The target is an ArsR family bacterial regulatory protein from Maritimibacter.

Target sequence: MTAPDNRTLDLFEALGHPLRLRMVEMMAAVDDLACTTLEAELPIAKSTISYHVKILSQAGLIDVRRDGRWFNYRLRRDVLKDQLTDFAASLDQPRAASDARYSPAGAAGKRAG

Starting binder sequence: NNAVEDLEWLIWFFERAADDEEEKGGSLEKELEDIAEKLYPHLEDLKRTGRKSEELKRLLREFKERIGKKSPEIYEQIKEMIEEVLQ

Modelled complex:
């Protein structure tokens, strides 16, 4: 509650790697992705995949479900979409405070704080 | 900074590395599996007590050294993960 919104920073740091973008795309294509499917499709060591999955999980972008010794991954679509939408909306912010002096029609009444 | 989560990911890393070794016919499969098996009781203890035992710390330093002598590639992958648990 007291910290700035670090989720946007965490989002871009987590997605700032080609393999993690690819993993997110694969997870987005299905409702639930088995770890073995991810490992079969990527031409890298399973342990390296595990490292990158850890990063996505710690950024809050995926849910990891354990079934015995194996894992399934689910993209948290709404989390990802909401953060991207919020960031995009922040870019549309109008110039508010610096333009207050351009109000030639009667100024609004002052409020003592 | 969740010590339980850090140790859990490290154990899972060793299990996946053992699978990698098995598939390529490497000599380290059983050693990597044994490391993961030896760490599981410490994960359970950490969940129960919230404390990292001195035995856990000793084992992690031992495993880092042993793997470093046998596989520079695996060592580079685990070095930082082990340090996260040891903190």
């Amino acid at each position: 509650m007291t910290a700035p919104d670090n989720r946007t920073l965490d989002l871009f740091e987590a997605l700032g790697h080609p393999l993690r973008l690819r993993m997110v795309e694969m997870m987005a294509a299905v409702d639930d992705l088995a770890c073995t499917t991810l490992e079969a499709e990527l031409p890298i060591a399973k342990s390296t995949i595990s490292y990158h999955v850890k990063i996505l999980s710690q950024a809050g972008l995926i849910d990891v479900r354990r079934d015995g010794r194996w894992f399934n991954y689910r993209l948290r679509r709404d989390v990802l979409k909401d953060q991207l939408t919020d960031f995009a909306a922040s870019l549309d912010q109008p110039r508010a405070a610096s333009d207050a002096r351009y109000s030639p029609a009667g100024a609004a009444g002052k409020r003592a704080g | 900074n969740n010590a339980v989560e850090d140790l859990e990911w490290l154990i899972w890393f060793f299990e996946r590395a053992a699978d990698d070794e098995e598939e390529k016919g490497g000599s380290l499969e059983k050693e990597l599996e044994d490391i993961a098996e030896k760490l599981y009781p410490h994960l359970e203890d950490l969940k129960r007590t919230g404390r990292k035992s001195e035995e856990l710390k000793r084992l992690l330093r031992e495993f880092k050294e042993r793997i470093g002598k046998k596989s520079p590639e695996i060592y580079e992958q685990i070095k930082e993960m082990i340090e996260e648990v040891l903190q």

None of these binders has been made or assayed, so every structure and every effect on binding is computed.

Is a binder carrying Glu15Gln and Arg16Val something I'd regret ordering? Probably, as predicted binding gets worse. Both edits lie in the binder's first helix. Arg16 forms a salt bridge with the target's Glu39 and rests against its Lys46 and Ser47, whereas valine keeps only the Lys46 contact. The binder's Glu15 loses its faint touch on the target's Arg69 on becoming glutamine, and its Trp12 leaves the target's Tyr73. Either edit could be responsible, and the starting design remains the baseline.

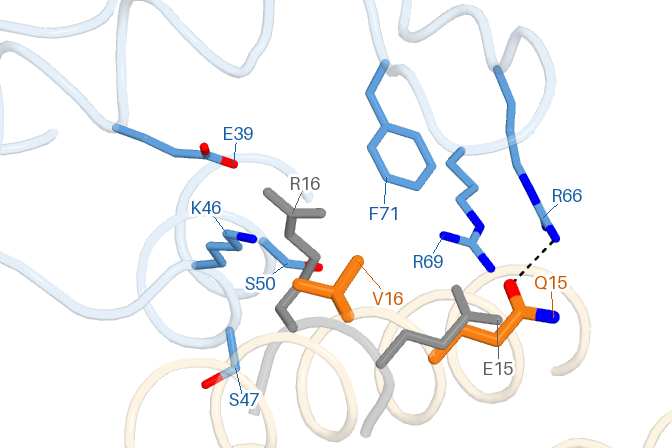
Arg16Val and Glu15Gln near the target's Glu39, Lys46, Ser47 and Arg69, with old side chains in gray, new ones in orange and target residues in blue. Dashes in these pictures mark polar contacts in a single prediction; the discussion ignores those that don't recur across predictions.

Could you tell me whether Asp19Glu with Asp20Met makes this a weaker binder? Yes, far weaker in the prediction, and both edits are dropped. In the baseline's first helix, Asp19 only grazes the target's Lys46. Asp20, however, nestles against the target's Ala45 and Lys46 and hydrogen bonds to the backbone of Lys46 and Ser47 and to the Ser47 side chain. The mutant cannot be placed reliably on the target. Methionine cannot reproduce a carboxylate's hydrogen bonds, which makes it the likelier cause, though this pair does not isolate it.

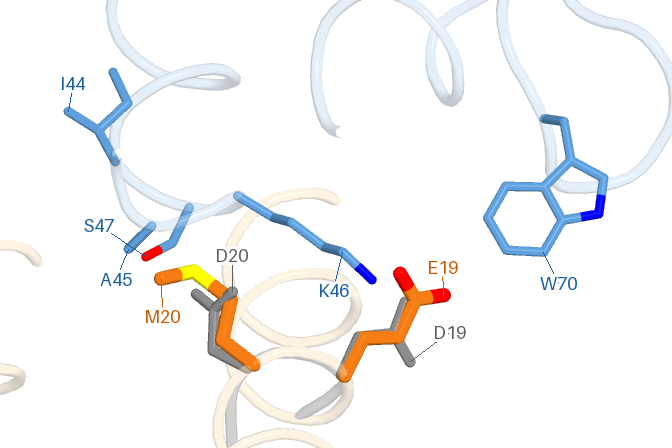
Asp20Met and Asp19Glu, laid onto the earlier design's pose, beside the target's Ala45, Lys46 and Ser47.

Does Arg16Ala weaken or strengthen the binder's association with the target? It is predicted to strengthen it. Alanine still sits against the target's Lys46 and Ser47. It gives up the salt bridge to the target's Glu39, but it also removes a positive charge from beside Lys46, and that relief may outweigh the loss. The gain comes even though the binder's Trp12 loses contact with the target's Ser50 and Tyr73. This mutant becomes the baseline.

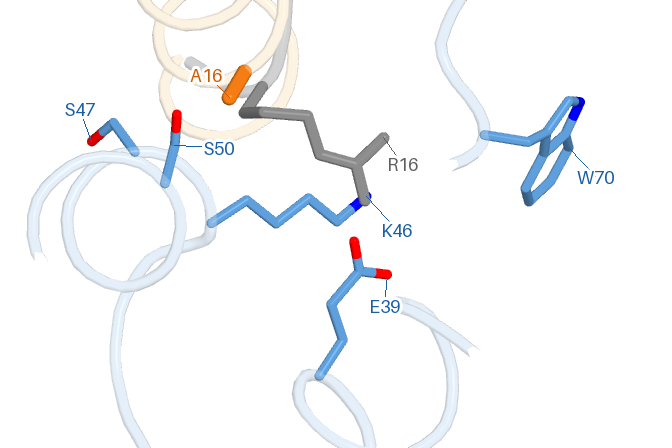
Arg16Ala with the target's Glu39, Lys46 and Ser47.

Would I regret ordering Glu80Arg? Not really, since predicted binding is about the same. In the binder's fourth helix, Glu80 just brushes the target's Tyr51, and arginine does likewise. Reversing the charge seems to matter little at so light a contact. The baseline keeps its glutamate.

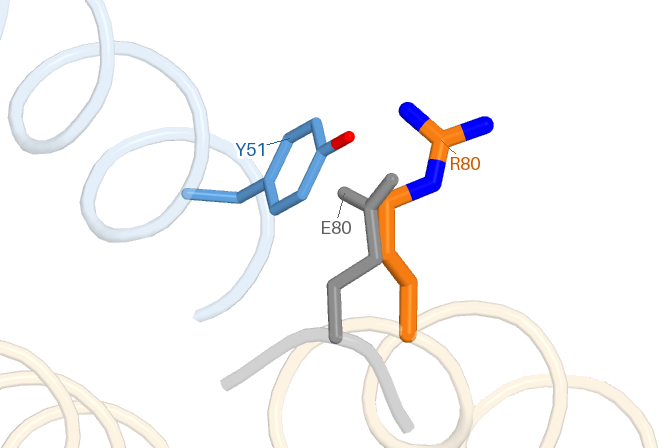
Glu80Arg next to the target's Tyr51.

I was wondering whether Glu84Asp makes this a weaker binder. Yes, it is predicted to be weaker. Glu84, also in the binder's fourth helix, forms a salt bridge with the target's Lys54, and aspartate preserves it, so the contacts alone do not explain the loss. The shorter side chain may reach the lysine less comfortably, or suit the helix less well. Glu84 stays.

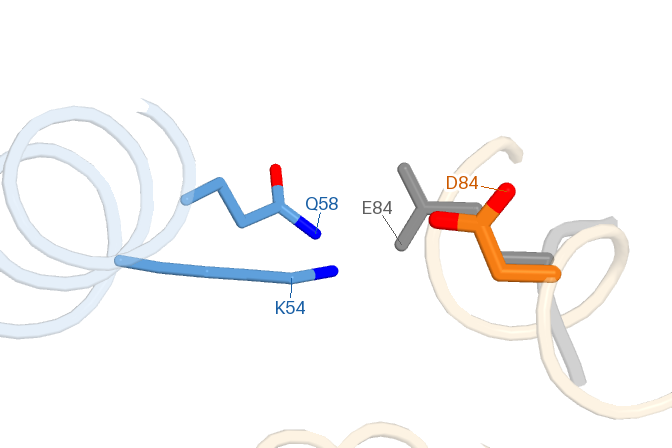
Glu84Asp with the target's Lys54 and Gln58.

Does Ala16Gly weaken or strengthen the association? It weakens the modelled association. The binder's Ala16 fits against the target's Lys46 and Ser47, while glycine hardly reaches either. Removing the methyl group probably costs both packing and helix stability, so smaller is not always better here. The baseline retains alanine.

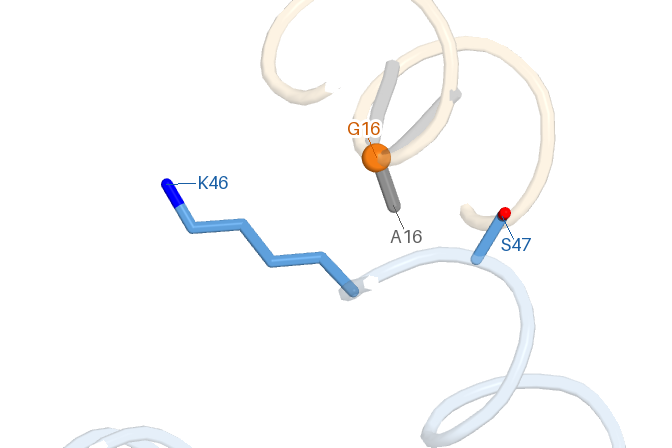
Ala16Gly beside the target's Lys46 and Ser47.

Is Glu80Asp an order I'd regret? Probably, because predicted binding gets much worse. The binder's light touch on the target's Tyr51 disappears, and its Glu84 loses the salt bridge to the target's Lys54. That lysine pairs with the binder's Asp6 instead, and the binder's Gln77 gains contact with the target's Thr48. Since arginine is tolerated at position 80, the trouble may be aspartate's short reach or poor fit in a helix, unsettling its neighbors. The edit is not kept.

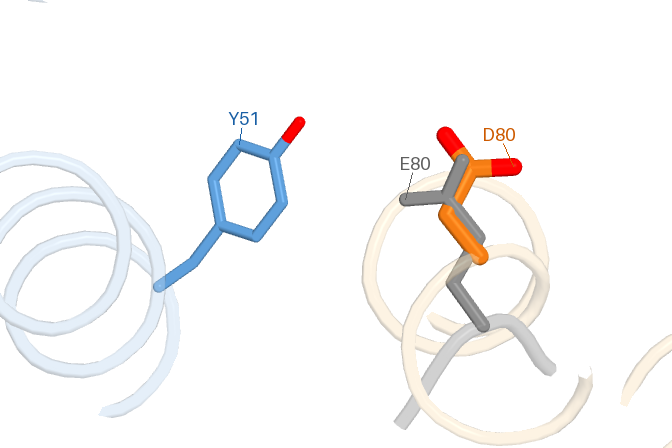
Glu80Asp near the target's Tyr51.

Might you tell me whether Asn1Met with Glu15Asp makes a weaker binder? Yes, a much weaker one is predicted. Neither the binder's N-terminal residue nor its position 15 holds a lasting contact with the target, before or after, and the binder's Trp12 even regains the target's Ser50. These contacts do not account for the drop. Aspartate could destabilize the first helix, but the two edits are not separated, and both are discarded.

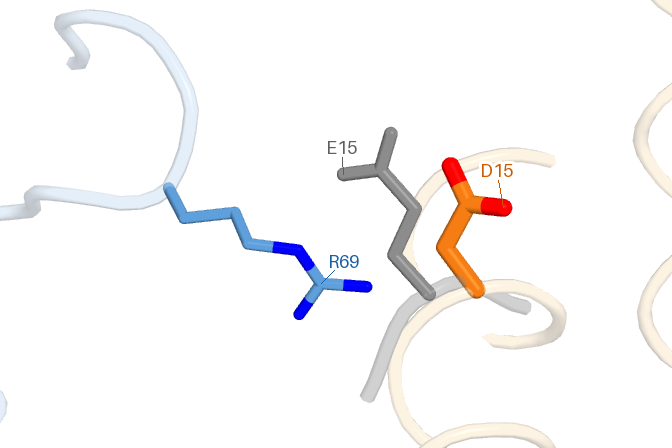
Glu15Asp with the target's Arg69.

Does the mutant with Glu8His and Gln77Lys weaken or strengthen the association? It strengthens it, according to the prediction. Position 8, in the binder's first helix, has no persistent target contact as either residue. In the fourth helix, Gln77 leans on the target's Tyr51, while lysine lies against both Tyr51 and Thr48. Its long aliphatic stem may cover that patch better, although neither edit can take the credit alone. Both join Arg16Ala in the new baseline.

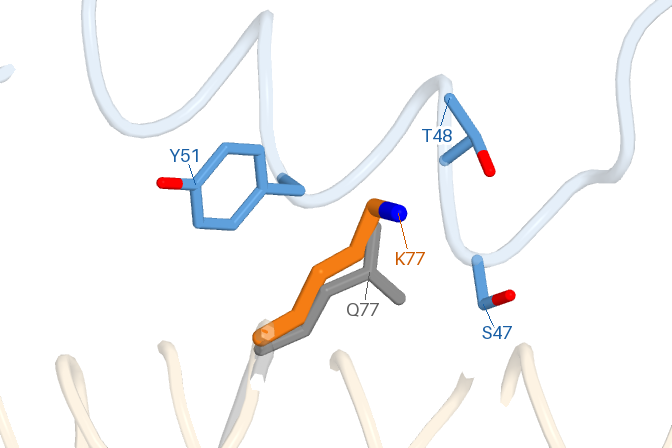
Gln77Lys with the target's Ser47, Thr48 and Tyr51.

Binding-wise, would I regret ordering Asp6Asn? Not really, as predicted binding is essentially unchanged. Asp6, early in the binder's first helix, hydrogen bonds to the target's Gln58, and asparagine does the same, so that bond appears not to need a charge. The binder's Met81 loses contact with the target's Tyr51 at no evident cost. The baseline stays as it is.

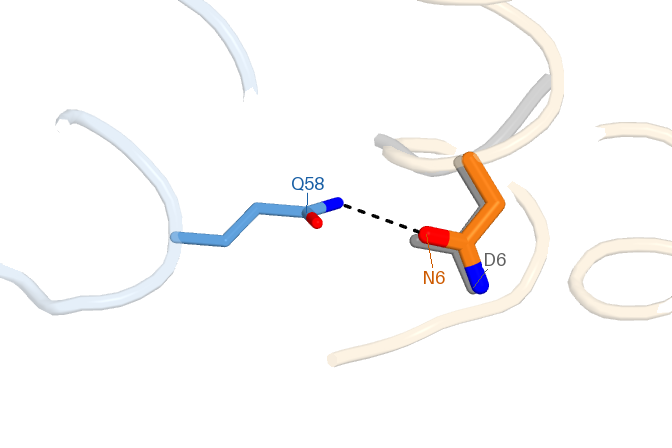
Asp6Asn beside the target's Gln58.

Can you tell me if Asn1Ser makes this a weaker binder? Not weaker, just about equivalent in the prediction. Neither residue at the binder's N-terminus engages the target. Elsewhere, a salt bridge between the binder's Asp19 and the target's Arg69 disappears, which suggests that this pairing contributes little. Asn1 is retained.

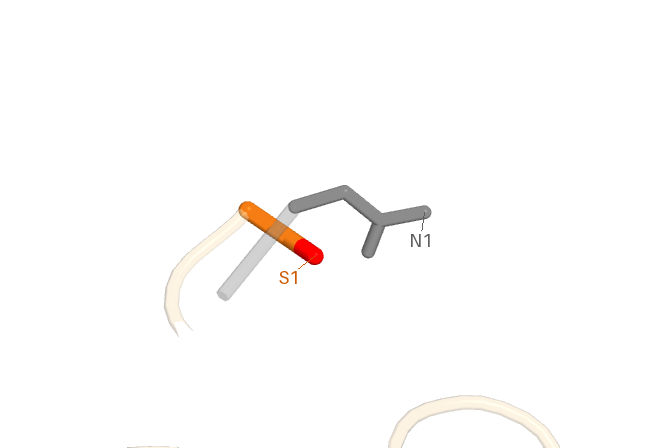
Asn1Ser, with no target residue close enough to be drawn.

Does Lys77Ile weaken or strengthen the association? It is predicted to do neither. Isoleucine keeps the contact with the target's Tyr51 but not with its Thr48, and the binder's Phe13 also comes away from Tyr51. Neither a positive charge nor the Thr48 contact therefore seems essential at position 77, where a hydrocarbon surface against the tyrosine may be enough. Lysine remains in the baseline.

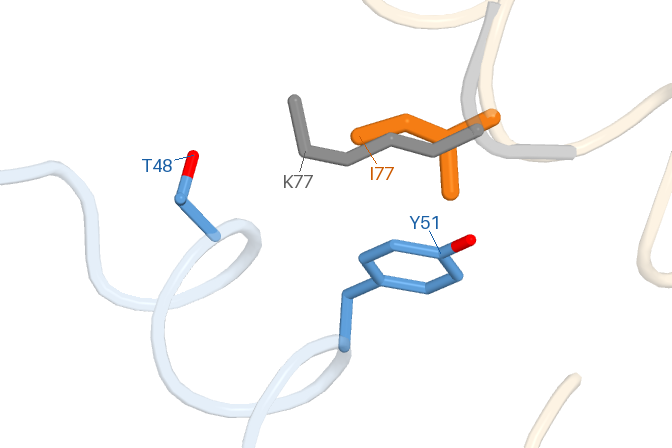
Lys77Ile with the target's Thr48 and Tyr51.

Is Phe13Met something I'd regret ordering? Probably, for predicted binding gets worse. Phe13, in the binder's first helix, lies against the target's Ser47 and Tyr51. Methionine reaches both and adds the target's Ser50, but the neighbors rearrange. The binder's Lys77 trades its packing against the target's Thr48 and Tyr51 for hydrogen bonds to Ser47 and Thr48, and the binder's Glu80 loses the hydrogen bond it makes to Tyr51 in this baseline. A rigid aromatic ring may organize this patch better than a flexible chain. Phe13 stays.

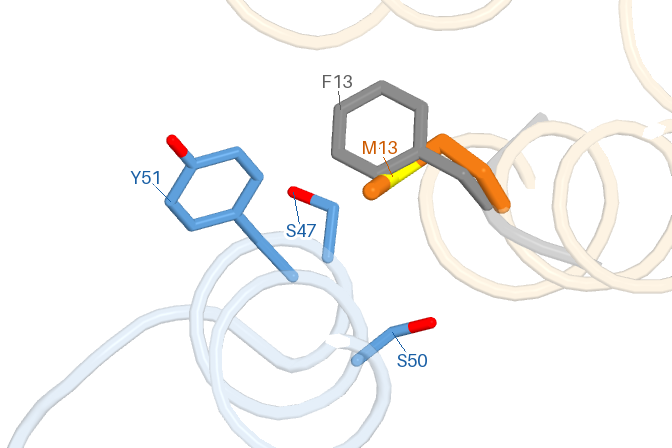
Phe13Met among the target's Ser47, Ser50 and Tyr51.

I was wondering if Asp6Asn together with Glu80Phe makes a weaker binder. Yes, far weaker by prediction. The binder's Asn6 now hydrogen bonds to the target's Lys54 in place of Gln58. Phenylalanine at position 80 gives up glutamate's hydrogen bond to the target's Tyr51 and finds no stable contact in return. Because Asp6Asn alone is neutral, Glu80Phe is the likely cause, perhaps because a bulky nonpolar ring does not suit this polar margin. Neither edit is carried forward.

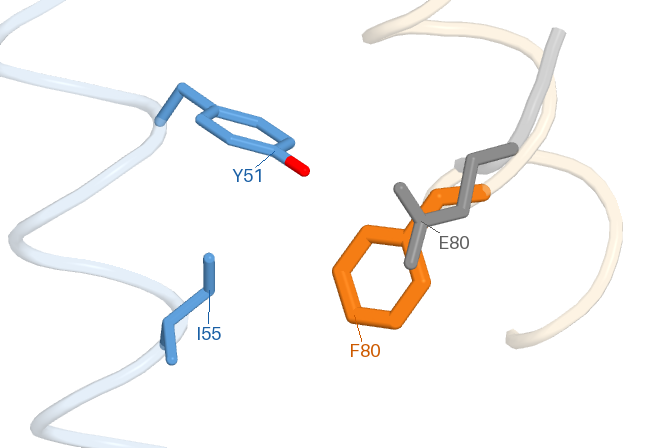
Glu80Phe near the target's Tyr51 and Ile55.

Does combining Asp20Gly with Tyr40Lys weaken or strengthen the association? It greatly weakens the predicted association. In the baseline, the binder's Asp20 hydrogen bonds to the target at Lys46 and Ser47, and Tyr40, in the binder's second helix, hydrogen bonds to the target's Arg66. No trustworthy bound arrangement emerges for the mutant. Glycine has no side chain to accept Asp20's hydrogen bonds, and lysine would bring a positive charge toward an arginine, so either could contribute. The baseline is unchanged.

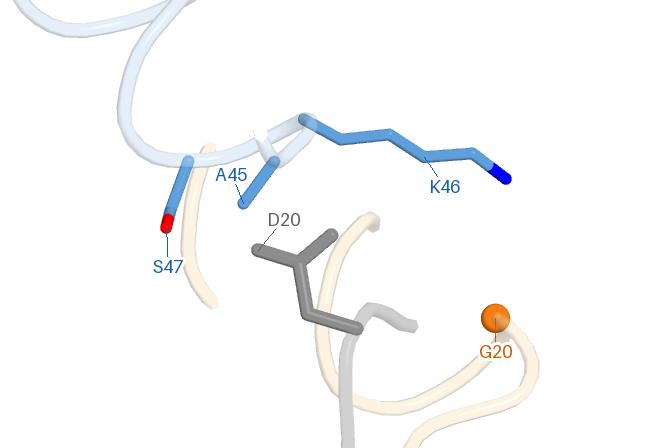
Asp20Gly, laid onto the earlier design's pose, beside the target's Ala45, Lys46 and Ser47.

Would ordering Glu84Thr be a cause for regret? Probably, as binding is predicted to get worse. The binder's Glu84 pairs with the target's Lys54, while the short, uncharged threonine makes no lasting target contact. Taken with the aspartate result, this suggests that the position benefits from glutamate's length as well as its charge. Glutamate is kept.

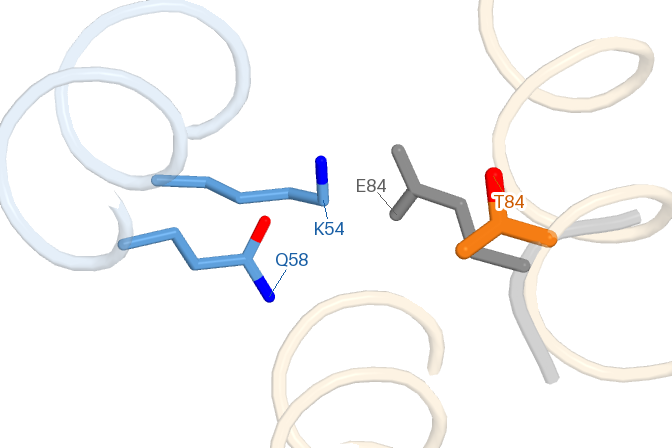
Glu84Thr with the target's Lys54 and Gln58.

Could you say whether Asp19Glu with Tyr40Lys makes this a weaker binder? Not weaker, just comparable in predicted binding. The binder's Asp19 forms a salt bridge with the target's Arg69, whereas glutamate rests against the target's Lys46 and pairs with that instead. The binder's Lys40 abandons the tyrosine's hydrogen bond to the target's Arg66. Each of these edits has appeared before in a pair that also replaced Asp20, so their tolerance here points to the loss of Asp20 as the cause of both large drops. The baseline carries on without them.

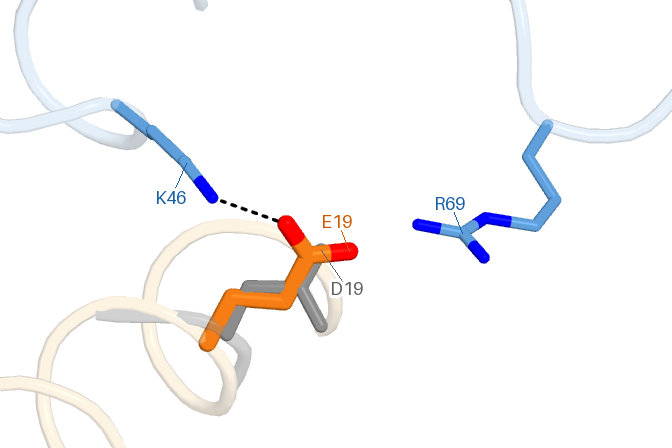
Asp19Glu with the target's Lys46 and Arg69.

Does Phe13Lys weaken or strengthen the association? It is predicted to weaken it severely. The binder's phenylalanine covers the target's Ser47 and Tyr51, and with lysine there the binder has no dependable placement on the target. The edit removes the ring and would put a charge into a closely packed spot, which is probably costly. It is set aside.

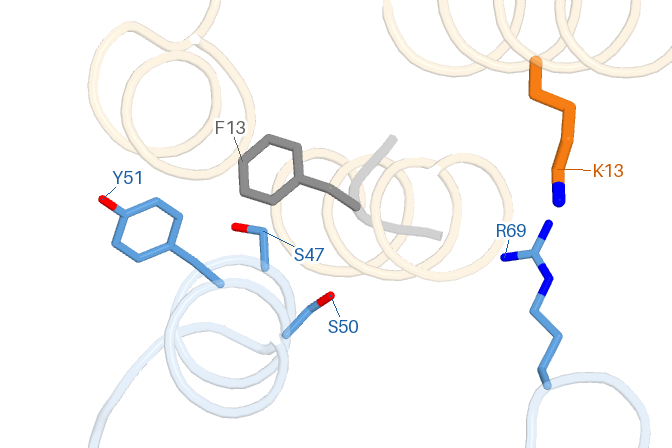
Phe13Lys, laid onto the earlier design's pose, near the target's Ser47, Ser50 and Tyr51.

Is the pair Phe13Thr and Met81Ser something I'd regret ordering? Probably, since predicted binding gets far worse. The binder's Phe13 rests on the target's Ser47 and Tyr51, and Met81, in its fourth helix, on Tyr51 and Lys54. These contacts give way to hydrogen bonds from Thr13 to the target's Ser50 and from Ser81 to its Lys54. The binder's Lys77 also leaves Tyr51, moving against the target's Ser47 and hydrogen bonding to Ser47 and Thr48. The new polar bonds apparently cannot make up for uncovering the tyrosine, though each edit's share is unknown. Neither is kept.

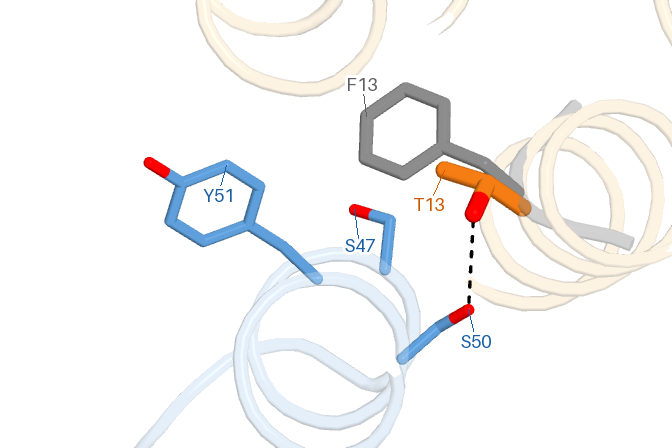
Phe13Thr with the target's Ser47, Ser50 and Tyr51.

The best design overall carries Glu8His, Arg16Ala and Gln77Lys. It is predicted to bind far better than the starting design, and its interface is modelled with confidence.

Final binder sequence: NNAVEDLHWLIWFFEAAADDEEEKGGSLEKELEDIAEKLYPHLEDLKRTGRKSEELKRLLREFKERIGKKSPEIYEKIKEMIEEVLQ

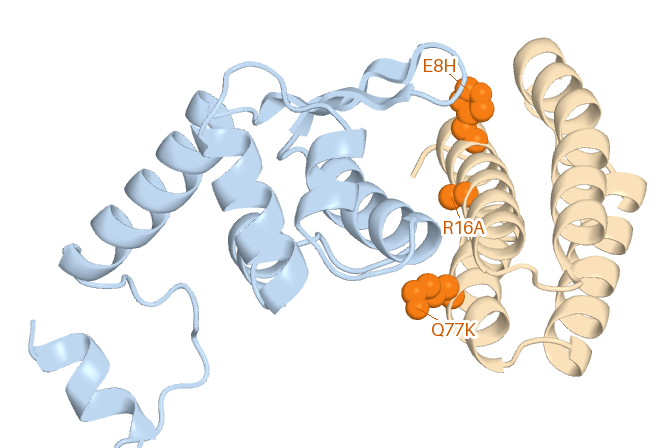
The whole final complex, with the target in pale blue, the binder in pale orange and the side chains that differ from the start as orange spheres.

The predictions favor a binder whose first and fourth helices grip the target helix running from Lys46 to Gln58. At binder position 20 they favor aspartate, whose carboxylate hydrogen bonds to the target at Lys46 and Ser47. Position 16, facing the same residues, does best with alanine, which packs there without arginine's charge or glycine's gap. Position 13 prefers phenylalanine against the target's Ser47 and Tyr51, and position 84 prefers glutamate to reach its Lys54.

Around the target's Tyr51, the predictions favor nonpolar cover from the binder's Phe13, Met81 and position 77, where lysine and isoleucine serve about equally. Binder position 80 accepts a long polar residue, glutamate or arginine. The binder's Trp9 lies against the target's Val53, Lys54, Ser57 and Val64, its Trp12 against Arg66 and Phe71, and its Glu23 pairs with Lys46, but none of these three is varied, so their importance is untested. Binder positions 1, 6, 19 and 40 tolerate some substitution, while the final salt bridge from the binder's Glu15 to the target's Arg66 is never probed on its own.

For predicted binding, the things to avoid are replacing the binder's Asp20, putting flexible or charged residues at position 13, placing aspartate or phenylalanine at position 80, shortening Glu84, and trading the packing around the target's Tyr51 for hydrogen bonds.